The target was a HEAT repeat-containing protein from Halobacteria, possibly a single domain of it. Its binding site was a mostly helical surface that mixed acidic side chains with nonpolar patches and an arginine.

Target sequence: MSSRTPTEYVEKATDSSASEADRKEAIHALKTANECDELAAIVRNHDIEAQFRKEALEAMGTSQCDGTLQLLVDEEVLDSDMQSRAVEILDSMQQ

Starting minibinder, 91 residues: NMQDLLNVLNEFAGEDNPFFKRQKRRFKKKYGGKDLKKVHSKHLSPAEFKLLLQSFRMDMKRTAKMLRKGDKKKAGRAMQWASRLLDRLIA

The two are predicted to dock like this:
């Protein structure tokens, strides 16, 4: 009642035994719920497969997550391909 | 639980820079004197807390590493992330 269930979107998104489709759907649910810090934490987590880290990065392309995405871009911790994509997403939202 | 967060803060208790002591002080202002094994976030699920705690630990490690290298710019950015995440973890 007073806290979220632990098994929903974050657990599914980070579960290496779950299907690709289920993990991507969980990432989309984080986007719908505006869980920007959680998405960024997925993008930055080297134990998570690149396809899901890229999915989380794309999911951050909302007006609610623009500040968090800006911080991620400014940190410059992403590999060159993901860094370039993050900049593209941020630029597209600022038009 | 909040004991897990204190454990992470204690990992950096030996660092010279005052940043690390400040983060522990922020935690103690809210959770000092409590039975931390029984205290959980009001706002984060256990899975969310675990994910953000892992990110917080990474930023604390990066802060320490960049300070030892003398890279003040990168240390400062890691400090910003760590501070933001601690706000979420102790909220």
């Amino acid at each position: 009642m007073s806290s979220r269930t632990p098994t929903e979107y974050v657990e599914k998104a980070t579960d290496s035994s779950a299907s690709e489709a289920d993990r991507k759907e969980a990432i989309h649910a984080l986007k719908t719920a505006n869980e920007c810090d959680e998405l960024a934490a997925i993008v930055r987590n080297h134990d998570i497969e690149a396809q899901f880290r890229k999915e989380a990065l794309e999911a951050m392309g909302t007006s609610q997550c623009d500040g968090t995405l800006q911080l991620l871009v400014d940190e410059e911790v992403l590999d060159s391909d993901m860094q370039s994509r993050a900049v593209e997403i941020l630029d597209s939202m600022q038009q | 639980n909040m004991q897990d967060l204190l454990n992470v803060l204690n990992e950096f208790a030996g660092e010279d820079n005052p940043f690390f002591k400040r983060q522990k002080r922020r935690f103690k202002k809210k959770y000092g004197g409590k039975d931390l094994k029984k205290v959980h976030s009001k706002h984060l699920s256990p899975a969310e807390f675990k994910l953000l705690l892992q990110s917080f630990r990474m930023d604390m490690k990066r802060t320490a590493k960049m300070l030892r290298k003398g890279d003040k710019k990168k240390a400062g950015r890691a400090m910003q992330w760590a501070s933001r995440l601690l706000d979420r973890l102790i909220a």

The binder met this site with helices 3 and 4. Helix 3 ran from target V10 and E11 past E38, A41 and R44 to E75, while helix 4 lay against target D37, T68, L71 and D74. All structures here were computed, so every effect on binding is a prediction rather than a measurement. Each design was compared with the reference, meaning the best design up to that point.

## Design 1: E48H

E48H, in binder helix 3, was expected to enhance affinity greatly. The glutamate had rested against target V10, close to the like charges of E35 and E38. Histidine kept the V10 contact and hydrogen-bonded to target T7 and E38, so the gain probably combined relief of repulsion with new polar contacts. This design became the reference.

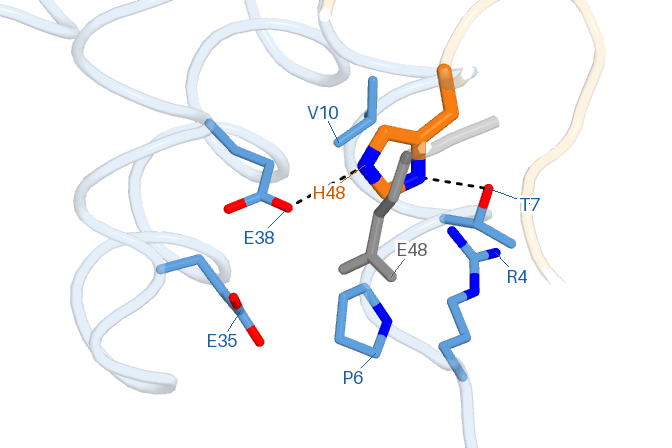
E48H is shown with the old side chain in gray, the new one in orange, and target residues including T7, V10, E35 and E38 in blue. Each close-up shows one of several predicted models, with close polar atoms joined by dashes; the text goes by what most predictions agree on, which may be fewer bonds.

## Design 2: L52K

The helix 3 change L52K was expected to reduce affinity sharply. Leucine had lain against target E38, and although lysine might seem a natural partner for that acid, the variant could not be placed reliably on the target. The position may have needed nonpolar packing more than an opposite charge.

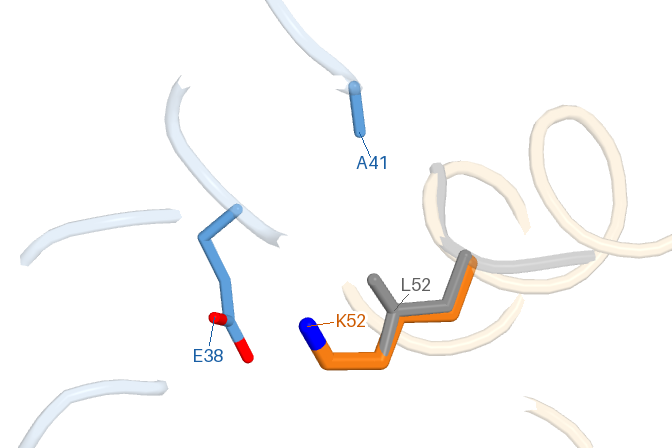
L52K is overlaid on the reference pose beside target E38 and A41.

## Design 3: H48F

With H48F, a large reduction in affinity was expected. No dependable binding mode emerged. Phenylalanine kept a ring but lacked histidine's nitrogens, which suggested that the hydrogen bonds to target T7 and E38 mattered.

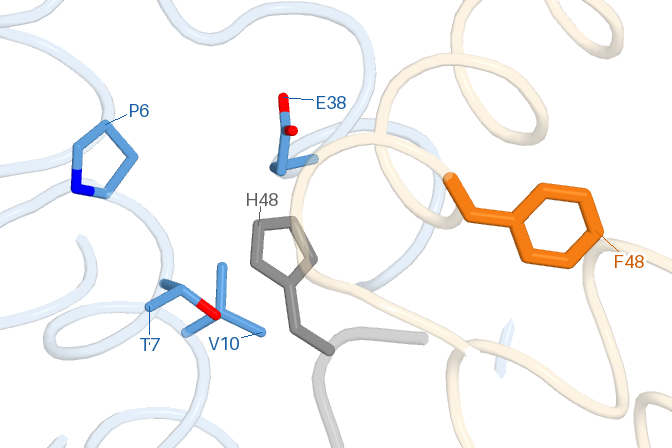
H48F is overlaid on the reference pose near target T7, V10 and E38.

## Design 4: S55D

S55D, in helix 3, was expected to reduce affinity greatly. Serine had hydrogen-bonded to target R44, whereas aspartate formed a salt bridge with it and touched A41. Elsewhere, binder R77 lost its salt bridge to target D74, and binder W81 its hydrogen bond to target D37. A larger, charged residue may have unsettled helix 4, at a cost the new ion pair could not repay.

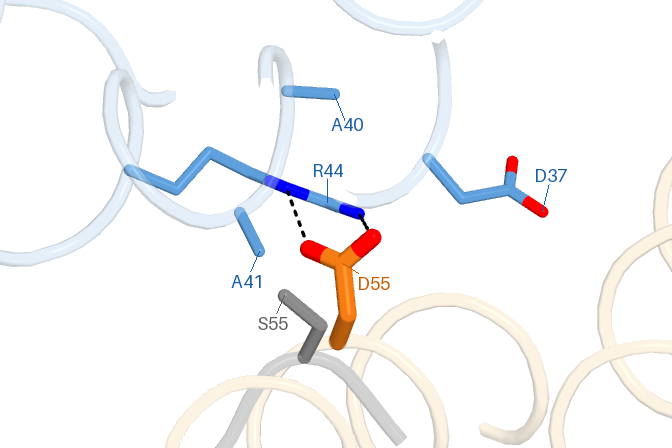
S55D is shown with target D37, A41 and R44.

## Design 5: S55Q

A steep reduction in affinity was also expected from S55Q. Glutamine could in principle have replaced serine's hydrogen bond to target R44, but the modeled complex was uncertain. The longer side chain possibly did not fit.

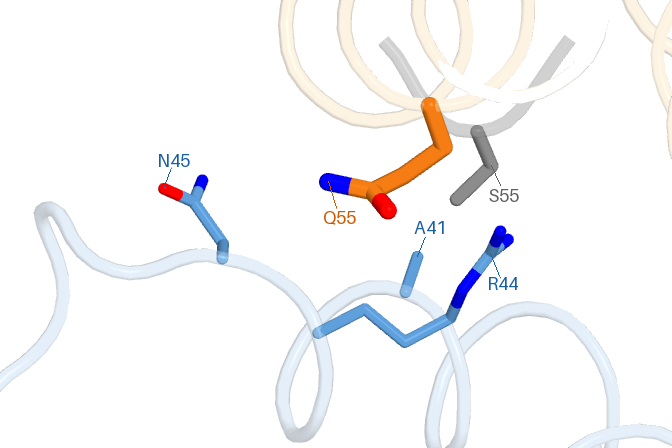
S55Q appears beside target A41, R44 and N45.

## Design 6: S55V

S55V was likewise expected to reduce affinity substantially. Valine sat against target A41 but could not hydrogen-bond to R44, and binder R77 lost contact with target L71. Together, the three replacements suggested a need for a side chain both small and polar.

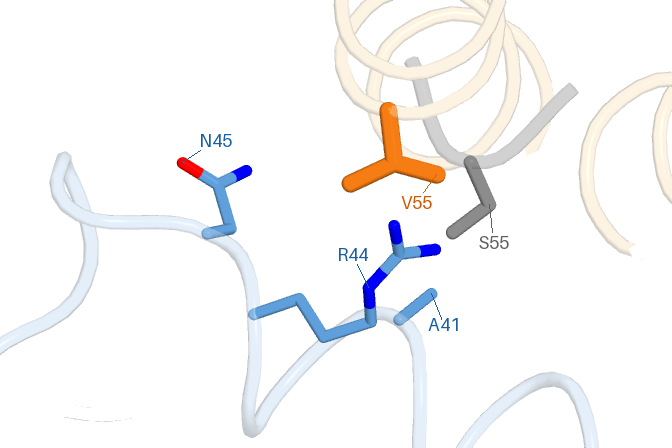
S55V is shown with target A41, R44 and N45.

## Design 7: H48N

For H48N, the expectation was much lower affinity. Asparagine retained the contact with target V10 and the hydrogen bond to E38, but not the bond to T7. The backbone of binder S45 also lost its hydrogen bond to that threonine. Polarity alone seemed insufficient without histidine's ability to bridge both partners.

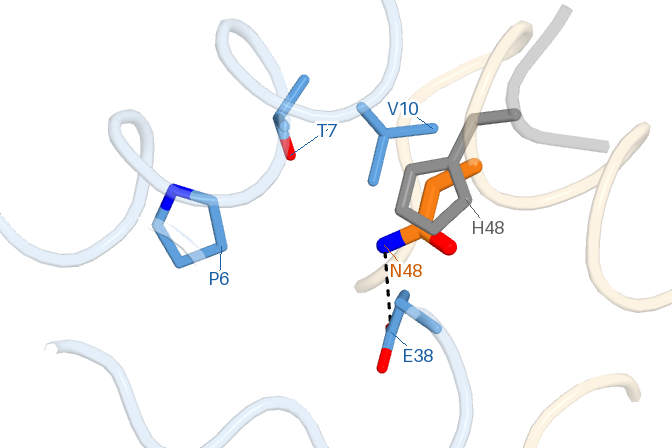
H48N is drawn among target P6, T7, V10 and E38.

## Design 8: R84V

In helix 4, R84V was expected to reduce affinity. Arginine had formed a salt bridge with target D37, which the short, uncharged valine only grazed. Loss of that ion pair was the likely cost.

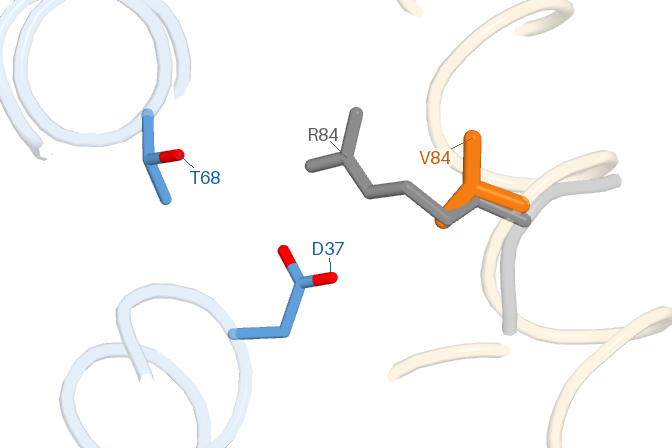
R84V appears with target D37 and T68.

## Design 9: L51N

L51N was expected to reduce affinity severely. This helix 3 leucine had nestled against target A41, I42 and N45, and the variant found no convincing placement. A shorter, polar amide was probably a poor match for that largely nonpolar patch.

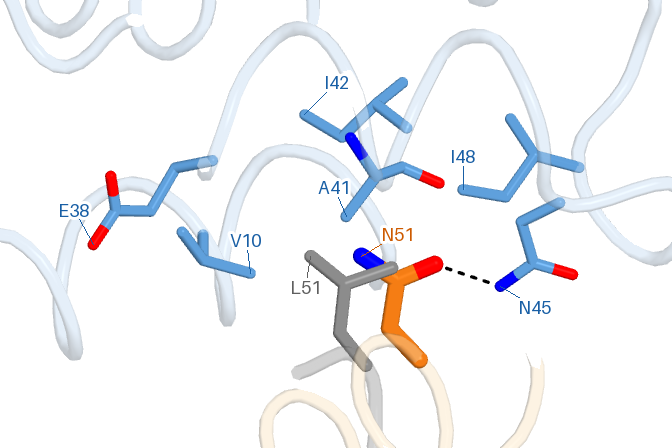
L51N is shown with target residues including A41, I42 and N45.

## Design 10: H43I

The loop change H43I was expected to leave affinity about the same. Both side chains merely brushed target T7, consistent with a position at the edge of the interface. A new contact between binder Q54 and target N45 brought no evident benefit, and the change was not kept.

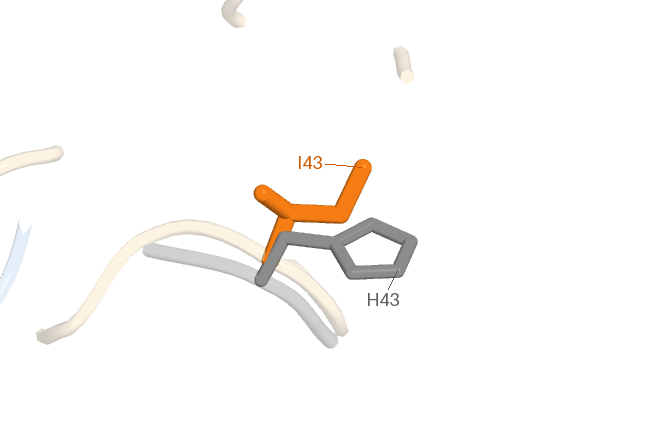
H43I is shown with no target residue close enough to be drawn.

## Design 11: H48V

Affinity was expected to fall sharply with H48V. The binder's position on the target was left unresolved. Valine offered neither histidine's reach nor its hydrogen bonds to target T7 and E38, a plausible reason for the loss.

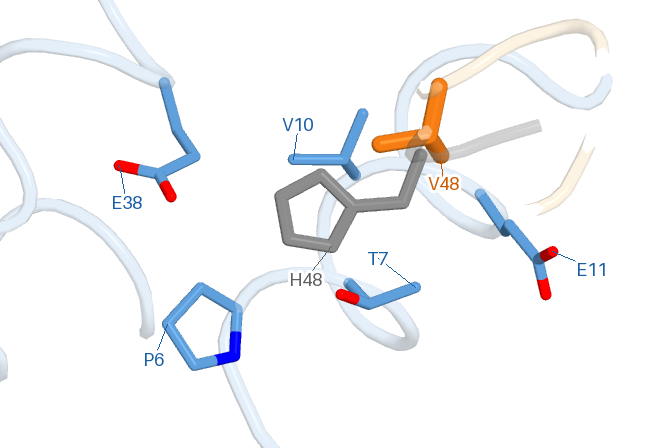
H48V appears near target T7, V10, E11 and E38.

## Design 12: R62F

R62F, in helix 3, was expected to have little effect on affinity. Arginine had hydrogen-bonded to the backbone of target D74 and touched E75, while phenylalanine lay across L71, D74 and E75. Farther away, hydrogen bonding to target T7 passed from binder S45 to the H43 backbone, and binder L51 lost contact with target I42. Gains and losses may have canceled, and the reference still carried E48H alone.

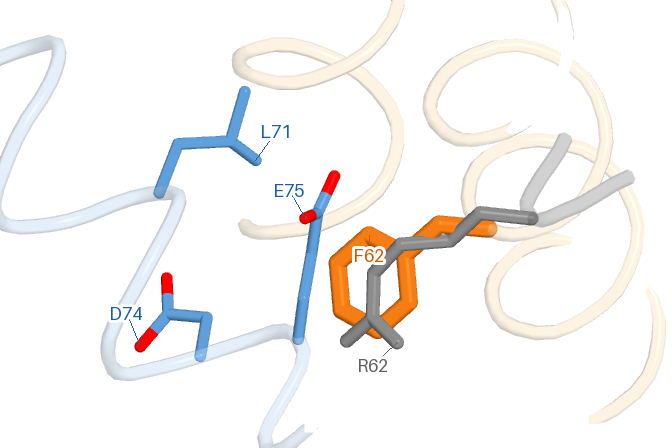
R62F is shown against target L71, D74 and E75.

## Design 13: H48Y

H48Y was expected to reduce affinity by a wide margin. It gave no trustworthy arrangement of the complex. Tyrosine could form hydrogen bonds, but its hydroxyl, at the tip of a larger ring, was probably misplaced for histidine's links to target T7 and E38.

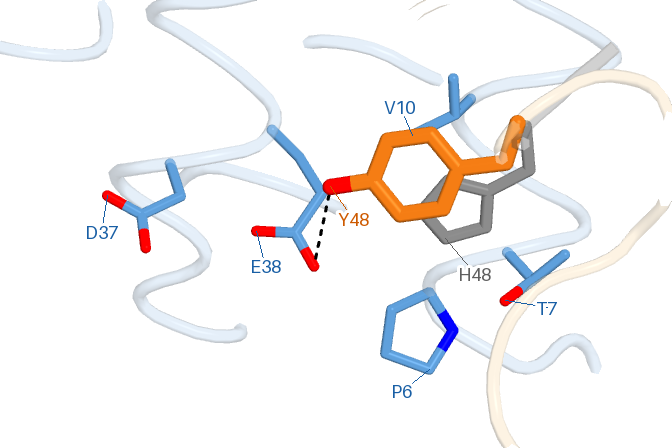
H48Y is drawn with target T7, V10, D37 and E38.

## Design 14: W81H

The helix 4 change W81H was expected to enhance affinity. Tryptophan had hydrogen-bonded to target D37 and contacted A40, R44, T68 and L71, of which histidine kept only the D37 bond and the L71 contact. However, binder S55 now reached target A41, and binder R77 reached target Q70. The smaller ring may have let the helices settle better, though the contacts did not fully explain the gain. W81H joined E48H in the reference.

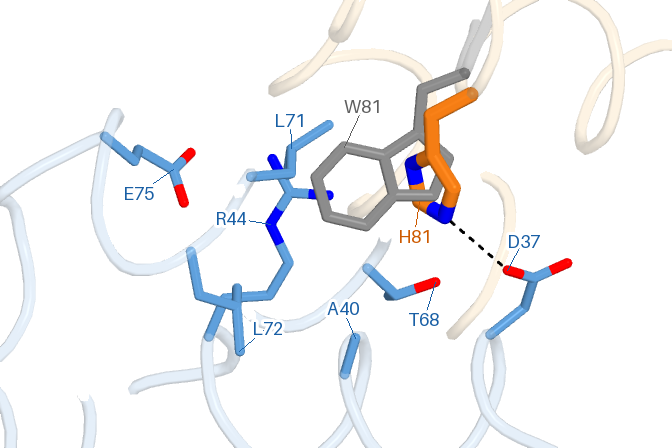
W81H is shown with target residues including D37, R44, T68 and L71.

## Design 15: L52V

Reduced affinity was expected from L52V. Leucine had rested on target E38, whereas the shorter valine made no consistent contact with the target. Taken with L52K, this suggested that both reach and nonpolar character counted.

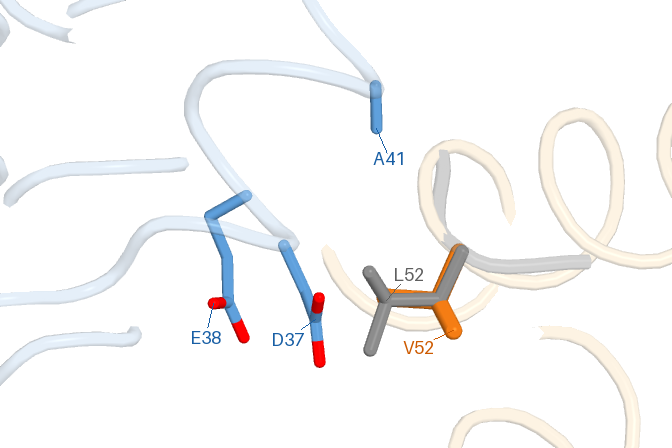
L52V appears beside target D37, E38 and A41.

## Design 16: R62F with H81

Made on the reference containing H81, R62F was expected to enhance affinity. Here arginine had touched target D74 and E75 and hydrogen-bonded to the E75 backbone. Phenylalanine gave up that bond and extended the packing to the nonpolar target L71. Unlike in design 12, binder S45 and L51 lost no contacts, which might account for the different outcome. The change was carried forward.

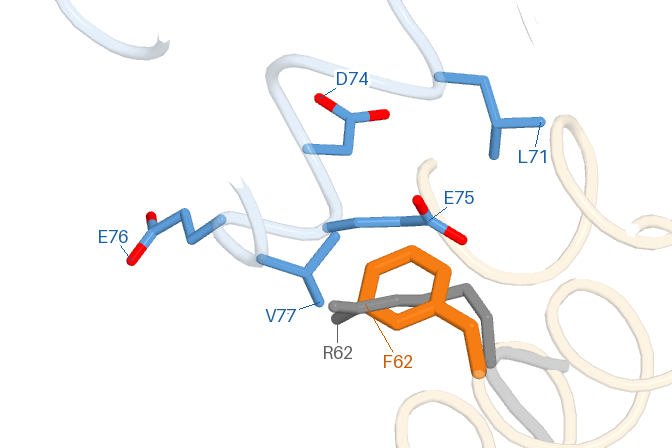
R62F is drawn with target L71, D74, E75 and V77.

## Design 17: S45N

S45N, in the binder loop before helix 3, was expected to enhance affinity. Serine had touched and hydrogen-bonded to target E11. Asparagine stayed in contact with E11 but bonded instead to target T7, through both side-chain and backbone groups, and binder A47 gained a contact with E11. The loop thus appeared better anchored, and this design became the reference.

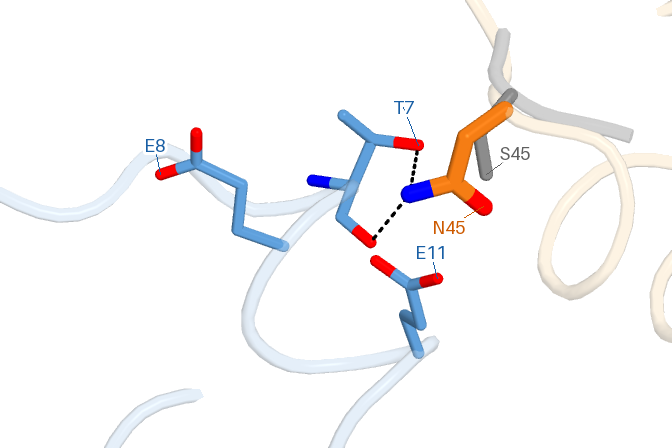
Binder S45N is shown with target T7, E8 and E11.

## Design 18: R84A

With R84A, affinity was expected to drop greatly. Alanine lost the salt bridge to target D37 and made no lasting contact in its place. Binder R88 picked up D37, but binder S55 and R77 lost their contacts with target A41 and L71, respectively. The neighboring arginine apparently could not stand in for R84.

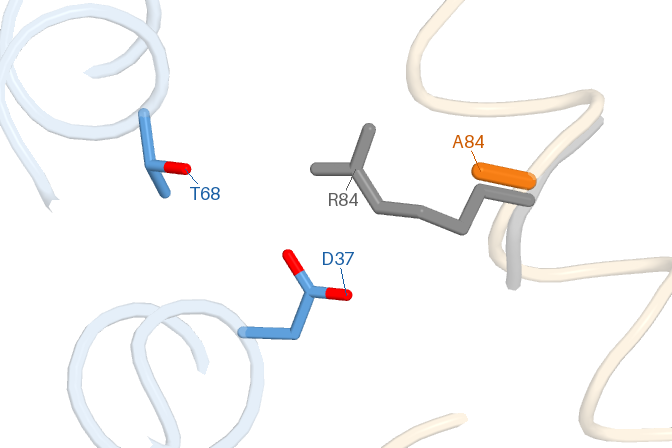
R84A appears near target D37 and T68.

## Design 19: L51Y

L51Y was expected to reduce affinity strongly. Leucine had fitted against target T14, A41, I42 and N45. Tyrosine kept T14 and N45 and reached target I48, but lost A41 and I42, while binder L52 shifted from target E38 to D37. The bulky, hydroxyl-bearing ring probably could not sit where leucine had, and the change was not kept.

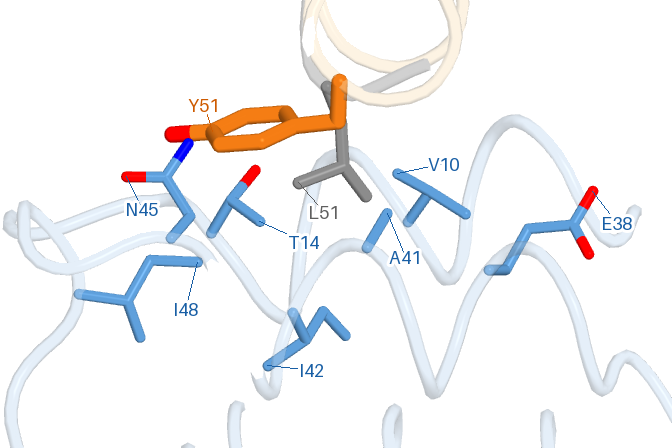
L51Y is shown with target residues including T14, A41, I42, N45 and I48.

## The best design and what the target favored

Design 17 was the best overall. It carried S45N, E48H, R62F and W81H, which together were expected to enhance affinity greatly over the start, and its interface was modeled with confidence.

Final sequence: NMQDLLNVLNEFAGEDNPFFKRQKRRFKKKYGGKDLKKVHSKHLNPAHFKLLLQSFRMDMKFTAKMLRKGDKKKAGRAMQHASRLLDRLIA

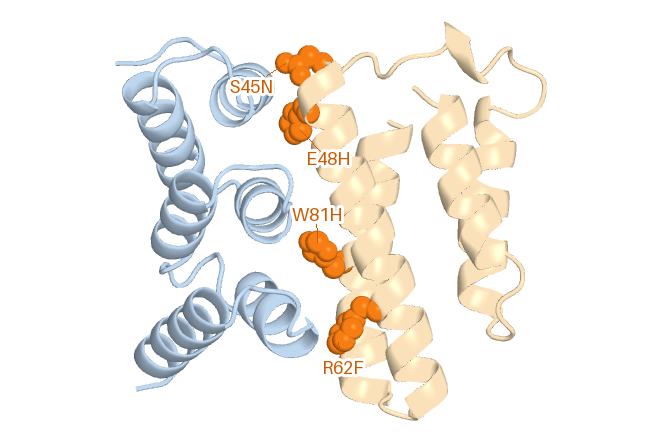
The final complex is shown with the target in pale blue, the binder in pale orange, and the side chains changed by S45N, E48H, R62F and W81H as orange spheres.

Along helix 3, the predictions favored histidine at binder position 48 to bridge target T7 and E38, leucine at 51 to fit against target A41 and I42, and leucine at 52 to reach target E38. Position 55 did best with a small, polar serine facing target R44. In the preceding loop, asparagine at 45 added hydrogen bonds to target T7, while position 43 accepted histidine or isoleucine about equally.

On helix 4, the predictions favored arginine at 84 and histidine at 81, both engaging target D37. Phenylalanine at 62, against target L71, helped only once H81 was present. Binder D59, R77 and R88 formed further salt bridges with target R44, D74 and E38, respectively, but were never varied.

The changes to avoid, by these predictions, were an acid or any other tested substitute for histidine at 48, a polar or bulky residue at 51, a shorter or charged one at 52, a larger one at 55, and a short nonpolar one at 84. Even on this acidic surface, matching charges appeared to help only where the side chain also fitted.